The starting design is an antibody Fv against a metallopeptidase family protein from Verrucomicrobiota.

Target: MNFKQMVSRAEQISQKTLEELPPEVRSAVAEVPIFFEAVPSDRDVEDGIDPETLGLFDPGPEAAPMTCIRLWLENIRCEAEEAGTTFDEEVRVTLLHEIGHLLGWDEDEVEDRGLA

Starting design: VH: EVQLVESGGGLVQPGGSLRLSCAASGYTYYSGFVHWVRQAPGKGLEWVARVRYYRGTTSYNQKFKGRFTLSVDNSKNTAYLQMNSLRAEDTAVYYCARNMLDWWGQGTLVTVSS VL: DIQMTQSPSSLSASVGDRVTITCRSSQSLYNEYYGDLLHWYQQKPGKAPKLLIYTASKLRSGVPSRFSGSGSGTDFTLTISSLQPEDFATYFCSQSLNSRYTFGQGTKVEIK

Computed backbone of the complex, before any changes:
């Protein structure tokens, strides 16, 4: 599966995942863009992001917050293979996990809600 | 500041077990890896295993599969290396490291001796 | 497993010397998205290793510019352009292809 195909599937799965959210959660993330990339950039790595990270809630710079969610699709594909799951399932789980962080849930709350 | 602190090393007899801990602070593991790397006295570096936080997906150096088990406790930001059936050749300093091995702890010594 | 072979195993040098260490892998370390997954580490006695160079040629922030990495595929080189007293250490290469890590056996750089 090439990168264009991964983006197309990730867009479909992300839309479906958002539609399945409780209304209050869906409203909270309605304006948050989701970006699809293959792997973290060199600048991301210099900023301390692990090259094999699956996704990130990015609140943006403090002076000009521009909240977004970033998904790294090549890493997601590799995780699905290693875990014996599907690309679609890993996109959904990764997106839900980042939504949990955007909502201010700590790691215990994310885990308790089954988003880890 | 990122800190990784290993603990649980010590003296153990052959056939014994130890559990090593790697506690992280100043950094959240939520999407990254924790590795264990060991170094026998006067020897080179040997990668042992890694685990991805939250997913719990593990990869092991085949040499250790079946004897060593790596796990995480997401609520404590801590990774564990359970070492069983220890042998003299397992004597080493055990380091934990994050992600692409860009930050390392100071190591904990495991000595396996009668 | 991908085997990593460093050369030389040790060397003696003086402050100011140019030092070159090579690392060869048993197969290509190239990844379409990351480039060459070859990394260089420095270790001083009693200390943990420190990352110097990642993905063959990218210098980690805070590492002096006298360190450089080059090479691709299976053949890689770490160069110290003018050796300083603090550079006497053991240097390791590693690869990270396919979620498995292996290290070269190390190169000890000693004062002449």
């Amino acid at each position: 599966m090439n990168f264009k195909q991964m983006v197309s599937r990730a867009e479909q799965i992300s839309q479906k995942t958002l539609e399945e959210l409780p209304p209050e959660v869906r409203s909270a993330v309605a304006e948050v863009p989701i970006f699809f990339e293959a792997v973290p950039s060199d600048r991301d790595v210099e900023d301390g992001i692990d090259p094999e990270t699956l996704g990130l809630f990015d609140p943006g710079p403090e002076a000009a917050p521009m909240t977004c969610i970033r998904l790294w699709l090549e890493n997601i594909r590799c995780e699905a293979e290693e875990a014996g799951t599907t690309f679609d399932e890993e996109v959904r789980v990764t997106l839900l996990h980042e939504i949990g962080h955007l909502l201010g849930w700590d790691e215990d709350e994310v885990e308790d809600r089954g988003l880890a | 500041e990122v800190q990784l602190v290993e603990s649980g090393g010590g003296l153990v007899q052959p056939g014994g077990s130890l559990r090593l801990s790697c506690a992280a602070s100043g950094y959240t593991y939520y999407s990254g890896f924790v590795h264990w790397v060991r170094q026998a006295p006067g020897k080179g570096l040997e990668w042992v295993a890694r685990v991805r936080y939250y997913r719990g997906t593990t990869s092991y150096n085949q040499k250790f599969k079946g004897r060593f088990t790596l796990s995480v406790d997401n609520s404590k930001n801590t990774a564990y290396l359970q070492m069983n059936s220890l042998r003299a050749e397992d004597t080493a300093v055990y380091y934990c490291a994050r992600n692409m091995l860009d930050w390392w702890g100071q190591g904990t010594l495991v000595t396996v001796s009668s | 497993d991908i085997q990593m072979t460093q050369s030389p195993s040790s060397l003696s040098a003086s402050v100011g010397d140019r030092v070159t260490i090579t690392c060869r892998s048993s197969q290509s370390l190239y990844n379409e998205y990351y480039g060459d997954l070859l990394h260089w580490y420095q270790q001083k006695p009693g200390k943990a290793p420190k990352l110097l160079i990642y993905t063959a040629s990218k210098l980690r922030s805070g590492v002096p510019s006298r360190f450089s990495g080059s090479g691709s595929g299976t053949d890689f080189t770490l160069t110290i352009s003018s050796l300083q007293p603090e550079d006497f250490a053991t240097y390791f290469c590693s690869q990270s292809l396919n979620s498995r890590y292996t290290f070269g056996q190390g190169t000890k750089v000693e004062i002449k």

The structures and outcomes here all come from computation, with no measured affinities behind them. Binder residues carry H: or L: for the heavy or light chain, target residues have no prefix, and numbering is sequential along each chain.

The Fv sits on an acidic surface. H:R50, H:R52 and H:R55 form salt bridges with the helical glutamates E82, E79 and E90, while H:Y54 reaches H97 and E107. H:F33, H:N99, H:M100 and L:Y34 gather around the target's D50–E52 loop, and L:Y54 and L:K58 meet the helix carrying D42 and V45. Each new design edits the best so far, called the template.

## Design 1

Problem: Is H:R52K/H:N99K/L:Y101K predicted to bind more tightly than the template?

Solution: No; predicted binding is far weaker, with no reliable placement on the target. In the template, H:R52 pairs with E79, lies against L54 and hydrogen-bonds to the E52 backbone. Lysine keeps the charge but may not bridge these partners as arginine's broad tip does. H:N99, which touches D50, and L:Y101, without a steady contact, also change, so the blame is uncertain.

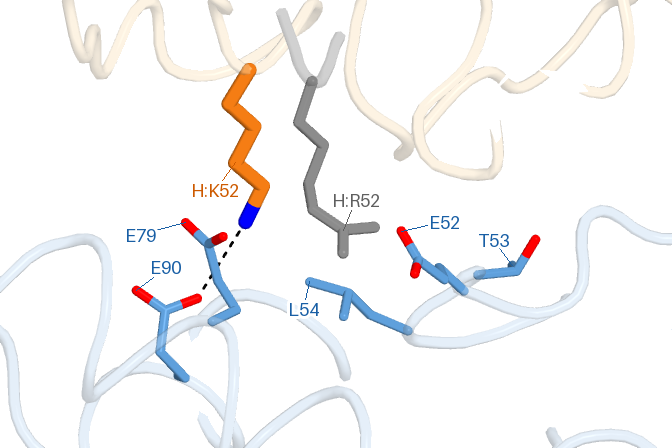
H:R52K near E52, L54 and E79, with the old side chain gray, the new one orange and target residues blue. Throughout, dashed lines are the polar contacts of just the one model drawn; some don't hold up in repeat predictions, and the text doesn't count them.

## Design 2

Problem: Is H:T28P/H:R52Y a predicted upgrade or downgrade?

Solution: A large downgrade, with no dependable model of the complex. Tyrosine cannot replace H:R52's salt bridge to E79. H:T28 has no steady contact, though proline could also reshape CDR-H1.

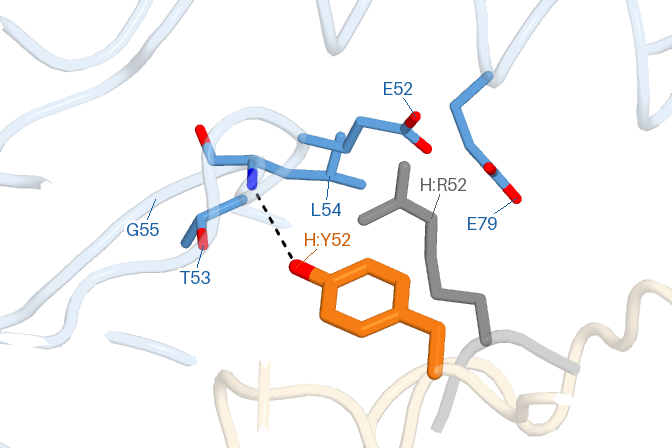
H:R52Y beside E52, L54 and E79.

## Design 3

Problem: Can I order H:T57V/L:Y34G/L:Y54V without worrying about losing binding?

Solution: No, predicted binding drops sharply and the placement is uncertain. Valine lacks the hydroxyl H:T57 offers E79. Glycine removes L:Y34's ring from V39 and P51, along with its hydrogen bonds to N75 and the P51 backbone. L:Y54V shrinks the side chain facing V45. These effects cannot be separated here.

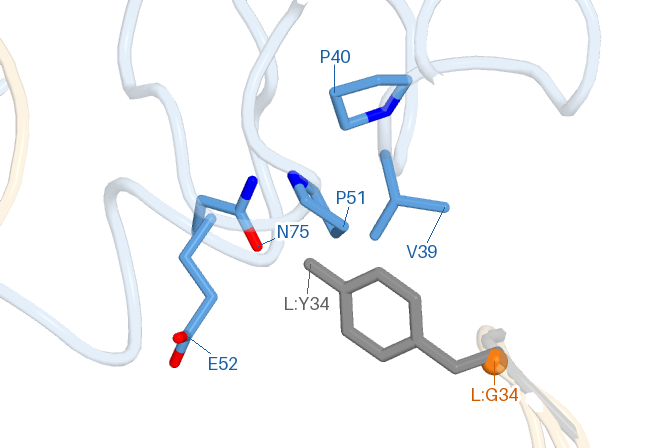
L:Y34G laid onto the template's pose, near V39, P51 and N75.

## Design 4

Problem: Is H:Y54W/L:Y33D expected to bind more tightly?

Solution: No, predicted binding is essentially unchanged, and the template stays. H:W54 keeps H97 and trades E107 for V93. L:Y33 rests against A38, V39 and E74; aspartate keeps V39 but brings like charge close to E74. L:K58 also loses its packing against D42. Gains and losses may cancel, or both edits may be tolerated.

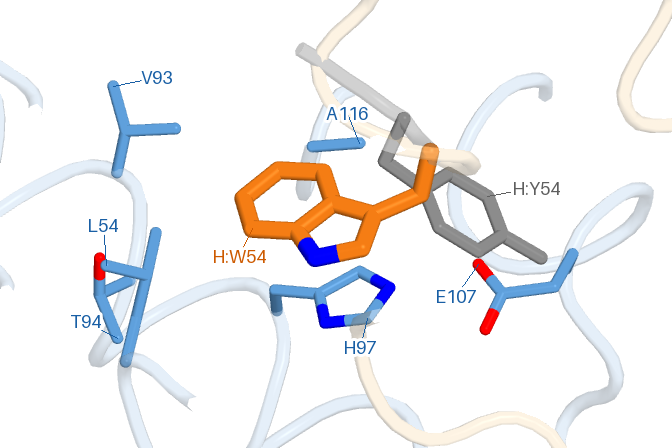
H:Y54W among V93, H97 and E107.

## Design 5

Problem: Is H:Y54N/H:R55V a predicted upgrade or downgrade?

Solution: A steep downgrade, with no convincing fit. Asparagine takes away the ring beside H97, and valine gives up H:R55's salt bridge to E90 and hydrogen bond to T94. Either loss could loosen CDR-H2's hold.

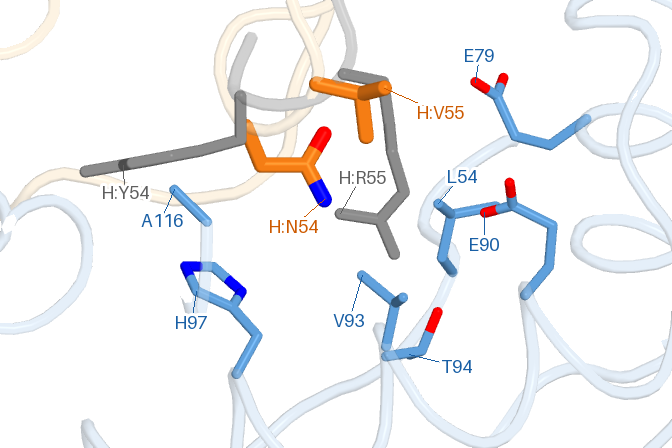
H:Y54N/H:R55V laid onto the template's pose, near E90, T94 and H97.

## Design 6

Problem: Is L:Y34D safe to order without losing binding?

Solution: No, predicted binding falls heavily, and this edit alone leaves the docking uncertain. Aspartate is probably too short and polar to cover V39 and P51 while reaching N75, and it adds negative charge near an acidic loop.

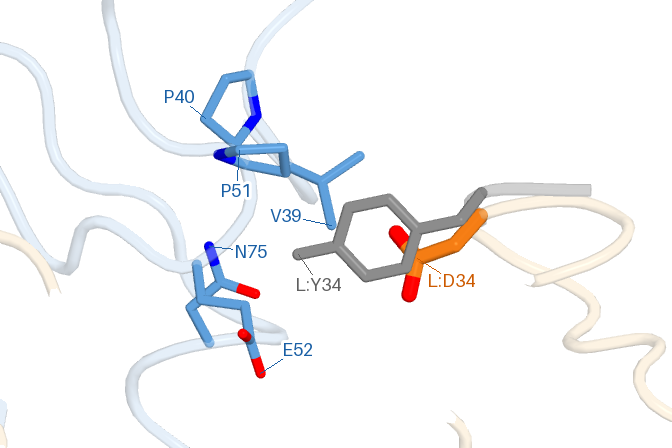
L:Y34D laid onto the template's pose, near V39, P51 and N75.

## Design 7

Problem: Does H:M100G bind more tightly in the prediction?

Solution: No; it is predicted to be much weaker, with no settled position. H:M100 lies against P51 from CDR-H3. Glycine removes that nonpolar cover and may also make the short loop too flexible.

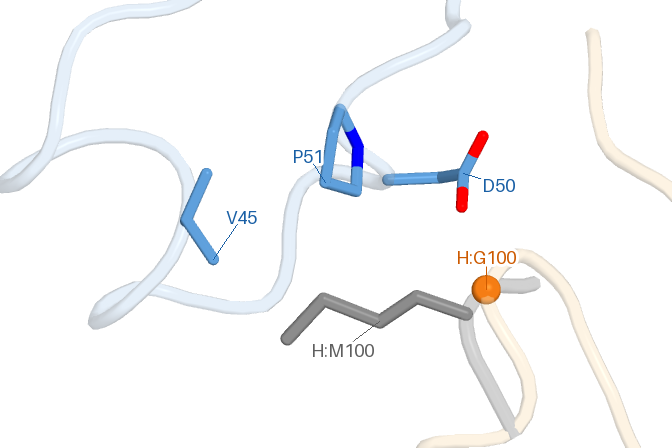
H:M100G laid onto the template's pose, beside D50 and P51.

## Design 8

Problem: Is H:Y30H/H:Y54F/H:M100G a predicted upgrade or downgrade?

Solution: A large downgrade, again without a trustworthy complex. H:Y30 only grazes H97 and E107, and H:Y54F removes the hydroxyl bonded to E107. But H:M100G causes such a drop alone, so we learn little about its companions.

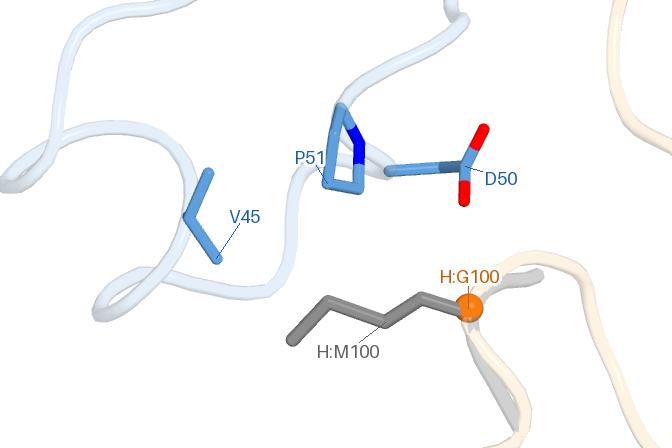
H:M100G from this design, laid onto the template's pose near V45, D50 and P51.

## Design 9

Problem: Can I order L:Y54I and expect to keep binding?

Solution: Yes, predicted binding improves, and this becomes the template. The framework tyrosine leans on V45, whereas isoleucine has no steady target contact, and L:K58 loses its packing against D42. The contacts do not explain the gain, but a ring is evidently unnecessary here.

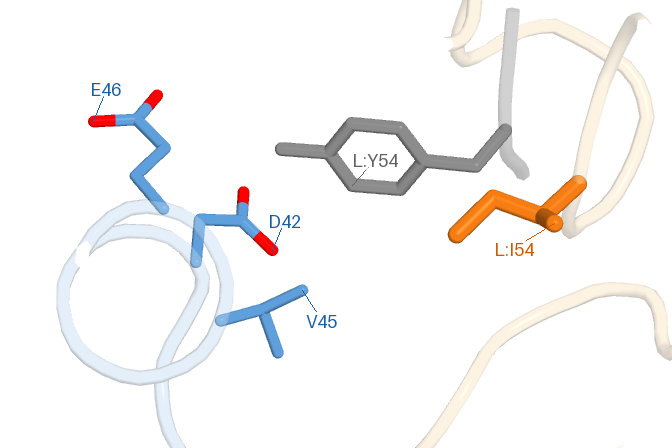
L:Y54I near D42, V45 and E46.

## Design 10

Problem: Is H:R52F/H:R55D/L:Y101H predicted to bind more tightly than the new template?

Solution: No; predicted binding is far weaker and the orientation unresolved. The salt bridges from H:R52 to E79 and H:R55 to E90 cannot survive, and aspartate would face like charge. These seem likelier causes than changing L:Y101, which just brushes E52.

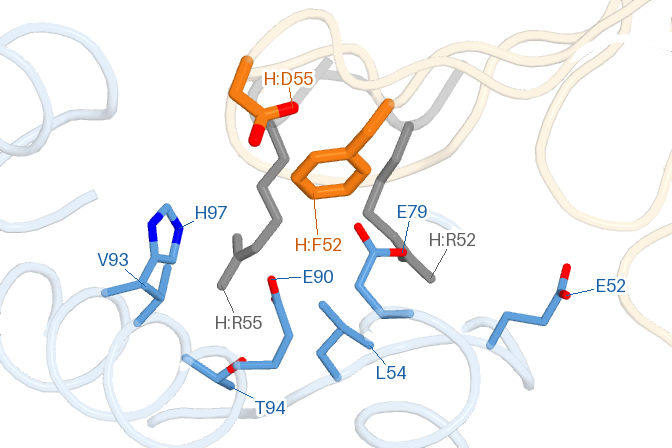
H:R52F/H:R55D laid onto the template's pose, near E52, E79 and E90.

## Design 11

Problem: Is H:F33Y/L:Y34G a predicted upgrade or downgrade?

Solution: A severe downgrade, with no reliable docking. H:F33Y adds a hydroxyl to the ring against E52, while L:Y34G strips away the side chain spanning V39, P51 and N75. Design 6 makes the latter the stronger suspect.

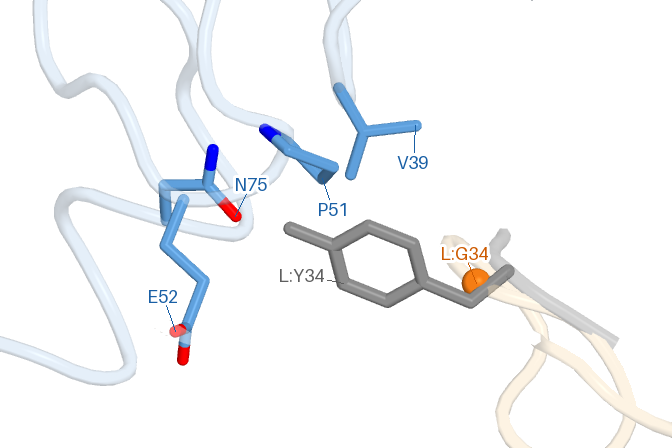
L:Y34G laid onto the template's pose, near P51, E52 and N75.

## Design 12

Problem: Can I order H:Y54S without risking binding?

Solution: No, predicted binding drops. Serine still touches H97 but loses E107, and a new contact between H:M100 and D50 does not compensate. Since serine retains a hydroxyl, the missing ring is the likely cost.

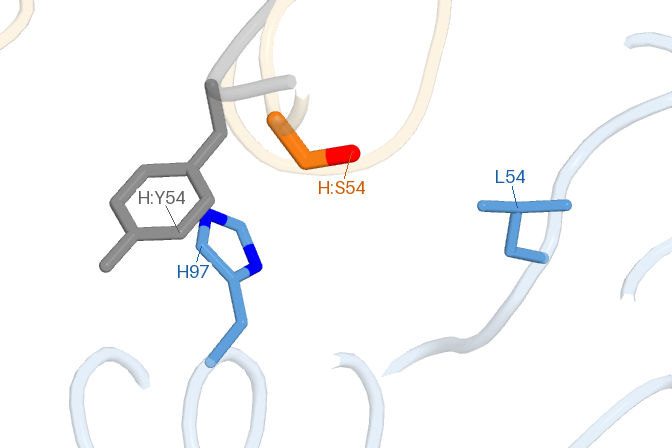
H:Y54S near L54 and H97, with the old binder laid onto the new pose.

## Design 13

Problem: Is H:Y54K/L:Y34F expected to bind more tightly?

Solution: No; predicted binding is much weaker, and no clear arrangement emerges. Lysine replaces the ring against H97 and E107 with a flexible, charged chain. L:F34 keeps its ring but lacks the hydroxyl for hydrogen bonding near P51 and N75. Either edit could be responsible.

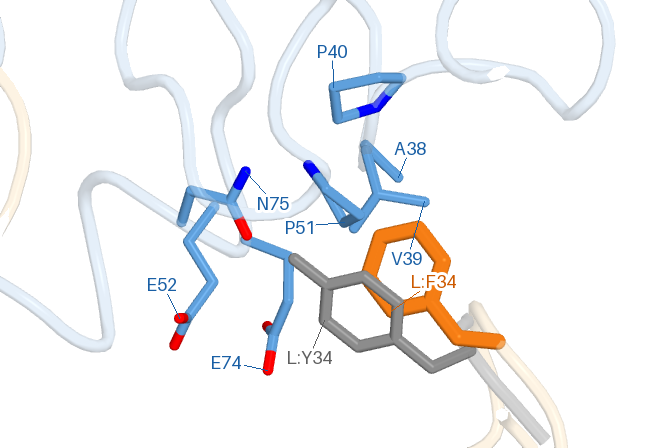
L:Y34F laid onto the template's pose, near V39, P51 and N75.

## Design 14

Problem: Is H:N99G/L:Y33G/L:Y101G a predicted upgrade or downgrade?

Solution: A large downgrade, with the binding position in doubt. The glycines remove side chains that meet D50 (H:N99), cover A38, V39 and E74 (L:Y33), and skim E52 (L:Y101). Lost surface and looser loops may both contribute.

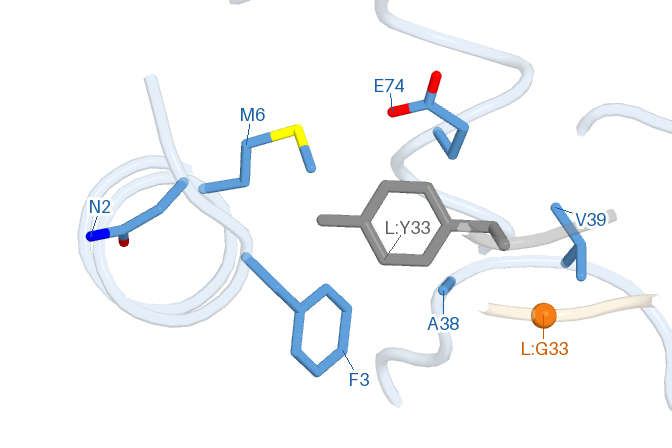
L:Y33G near A38, V39 and E74.

## Design 15

Problem: Can I order H:Y30H/H:M100F/L:R60Q without worrying about binding?

Solution: Yes, predicted binding improves, and all three edits enter the template. H:F100 keeps P51 and adds E52, plausibly because its ring covers more of the loop. H:Y30H gives up a contact with H101, and L:R60Q has no steady contact before or after. Elsewhere, H:R55 gains a salt bridge to E79 and L:K58 settles back against D42. No edit can take sole credit.

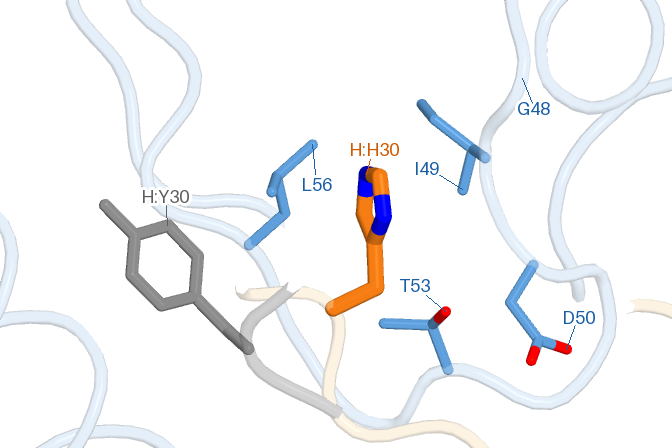
H:Y30H near G48, D50 and T53, with the old binder laid onto the new pose.

## Design 16

Problem: Is H:S31M predicted to bind more tightly than this template?

Solution: No; predicted binding is far weaker. H:S31 touches L54 and hydrogen-bonds to its backbone. Methionine keeps the touch and reaches H97, but loses the hydrogen bond, and H:R55's bridge to E79 disappears too. The spot seems to suit a small polar side chain better than extra bulk.

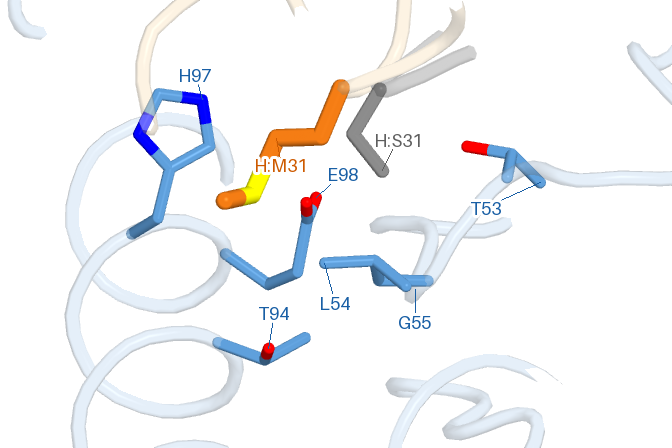
H:S31M beside L54 and H97.

## Design 17

Problem: Is H:Y54F/H:D102A a predicted upgrade or downgrade?

Solution: An upgrade, and both edits are kept. In the template, H:Y54 now sits against L54, H97 and A116 and hydrogen-bonds to T94. Phenylalanine trades that bond for packing against T94 and V93, which may suit this partly nonpolar patch. H:D102A has no steady contact either way, but removes negative charge from a binder facing an acidic target. H:F33 gains a backbone hydrogen bond to D50, and H:R55 gains V93 while losing its E79 bridge. Either edit may drive the improvement.

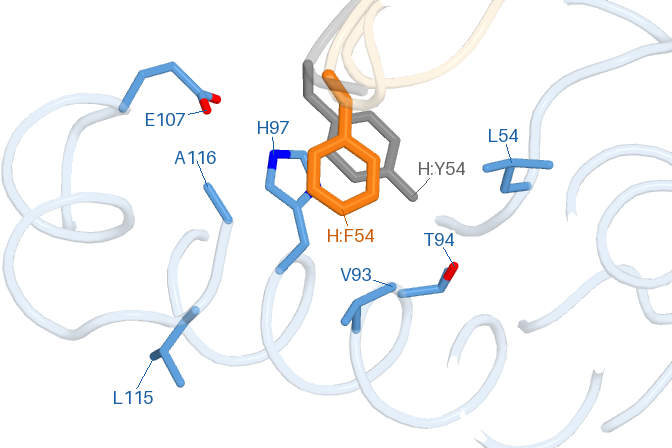
H:Y54F among L54, V93, T94, H97 and A116.

## What the target wants

Design 17 is the best overall, carrying H:Y30H/H:Y54F/H:M100F/H:D102A/L:Y54I/L:R60Q. Its interface is modelled with confidence, and its predicted binding is far better than the start's.

Final design: VH: EVQLVESGGGLVQPGGSLRLSCAASGYTYHSGFVHWVRQAPGKGLEWVARVRYFRGTTSYNQKFKGRFTLSVDNSKNTAYLQMNSLRAEDTAVYYCARNFLAWWGQGTLVTVSS VL: DIQMTQSPSSLSASVGDRVTITCRSSQSLYNEYYGDLLHWYQQKPGKAPKLLIITASKLQSGVPSRFSGSGSGTDFTLTISSLQPEDFATYFCSQSLNSRYTFGQGTKVEIK

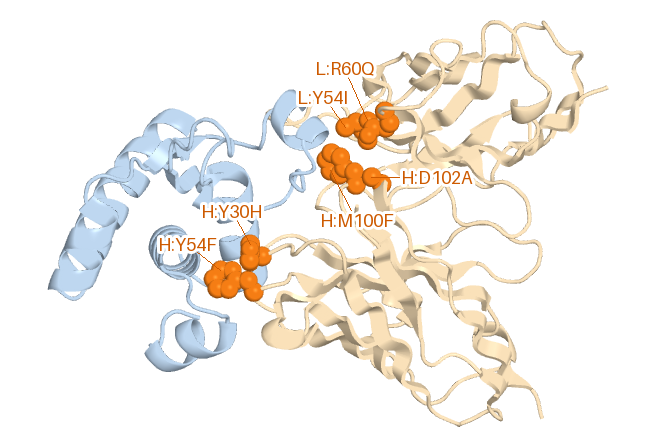
The final complex, with the target pale blue, the binder pale orange and side chains that differ from the start as orange spheres.

The predictions favor positive charge facing the helical glutamates: H:R52 at E79, H:R55 at E90 and the untested H:R50 at E82. Every design replacing H:R52 or H:R55 fares far worse, although each carries other edits too. Next door, H:54 seems to want an aromatic ring against V93 and H97, with the hydroxyl optional.

Around the D50–L54 loop, the predictions favor a bulky nonpolar side chain at H:100 over P51, tyrosine at L:34 to combine packing with hydrogen bonds, and a small serine at H:31 for the L54 backbone. At the edge near V45, isoleucine is preferred to tyrosine at L:54.

The edits to avoid, by these predictions, are glycine at H:100, aspartate at L:34, serine at H:54 and methionine at H:31, each of which lowers computed binding on its own.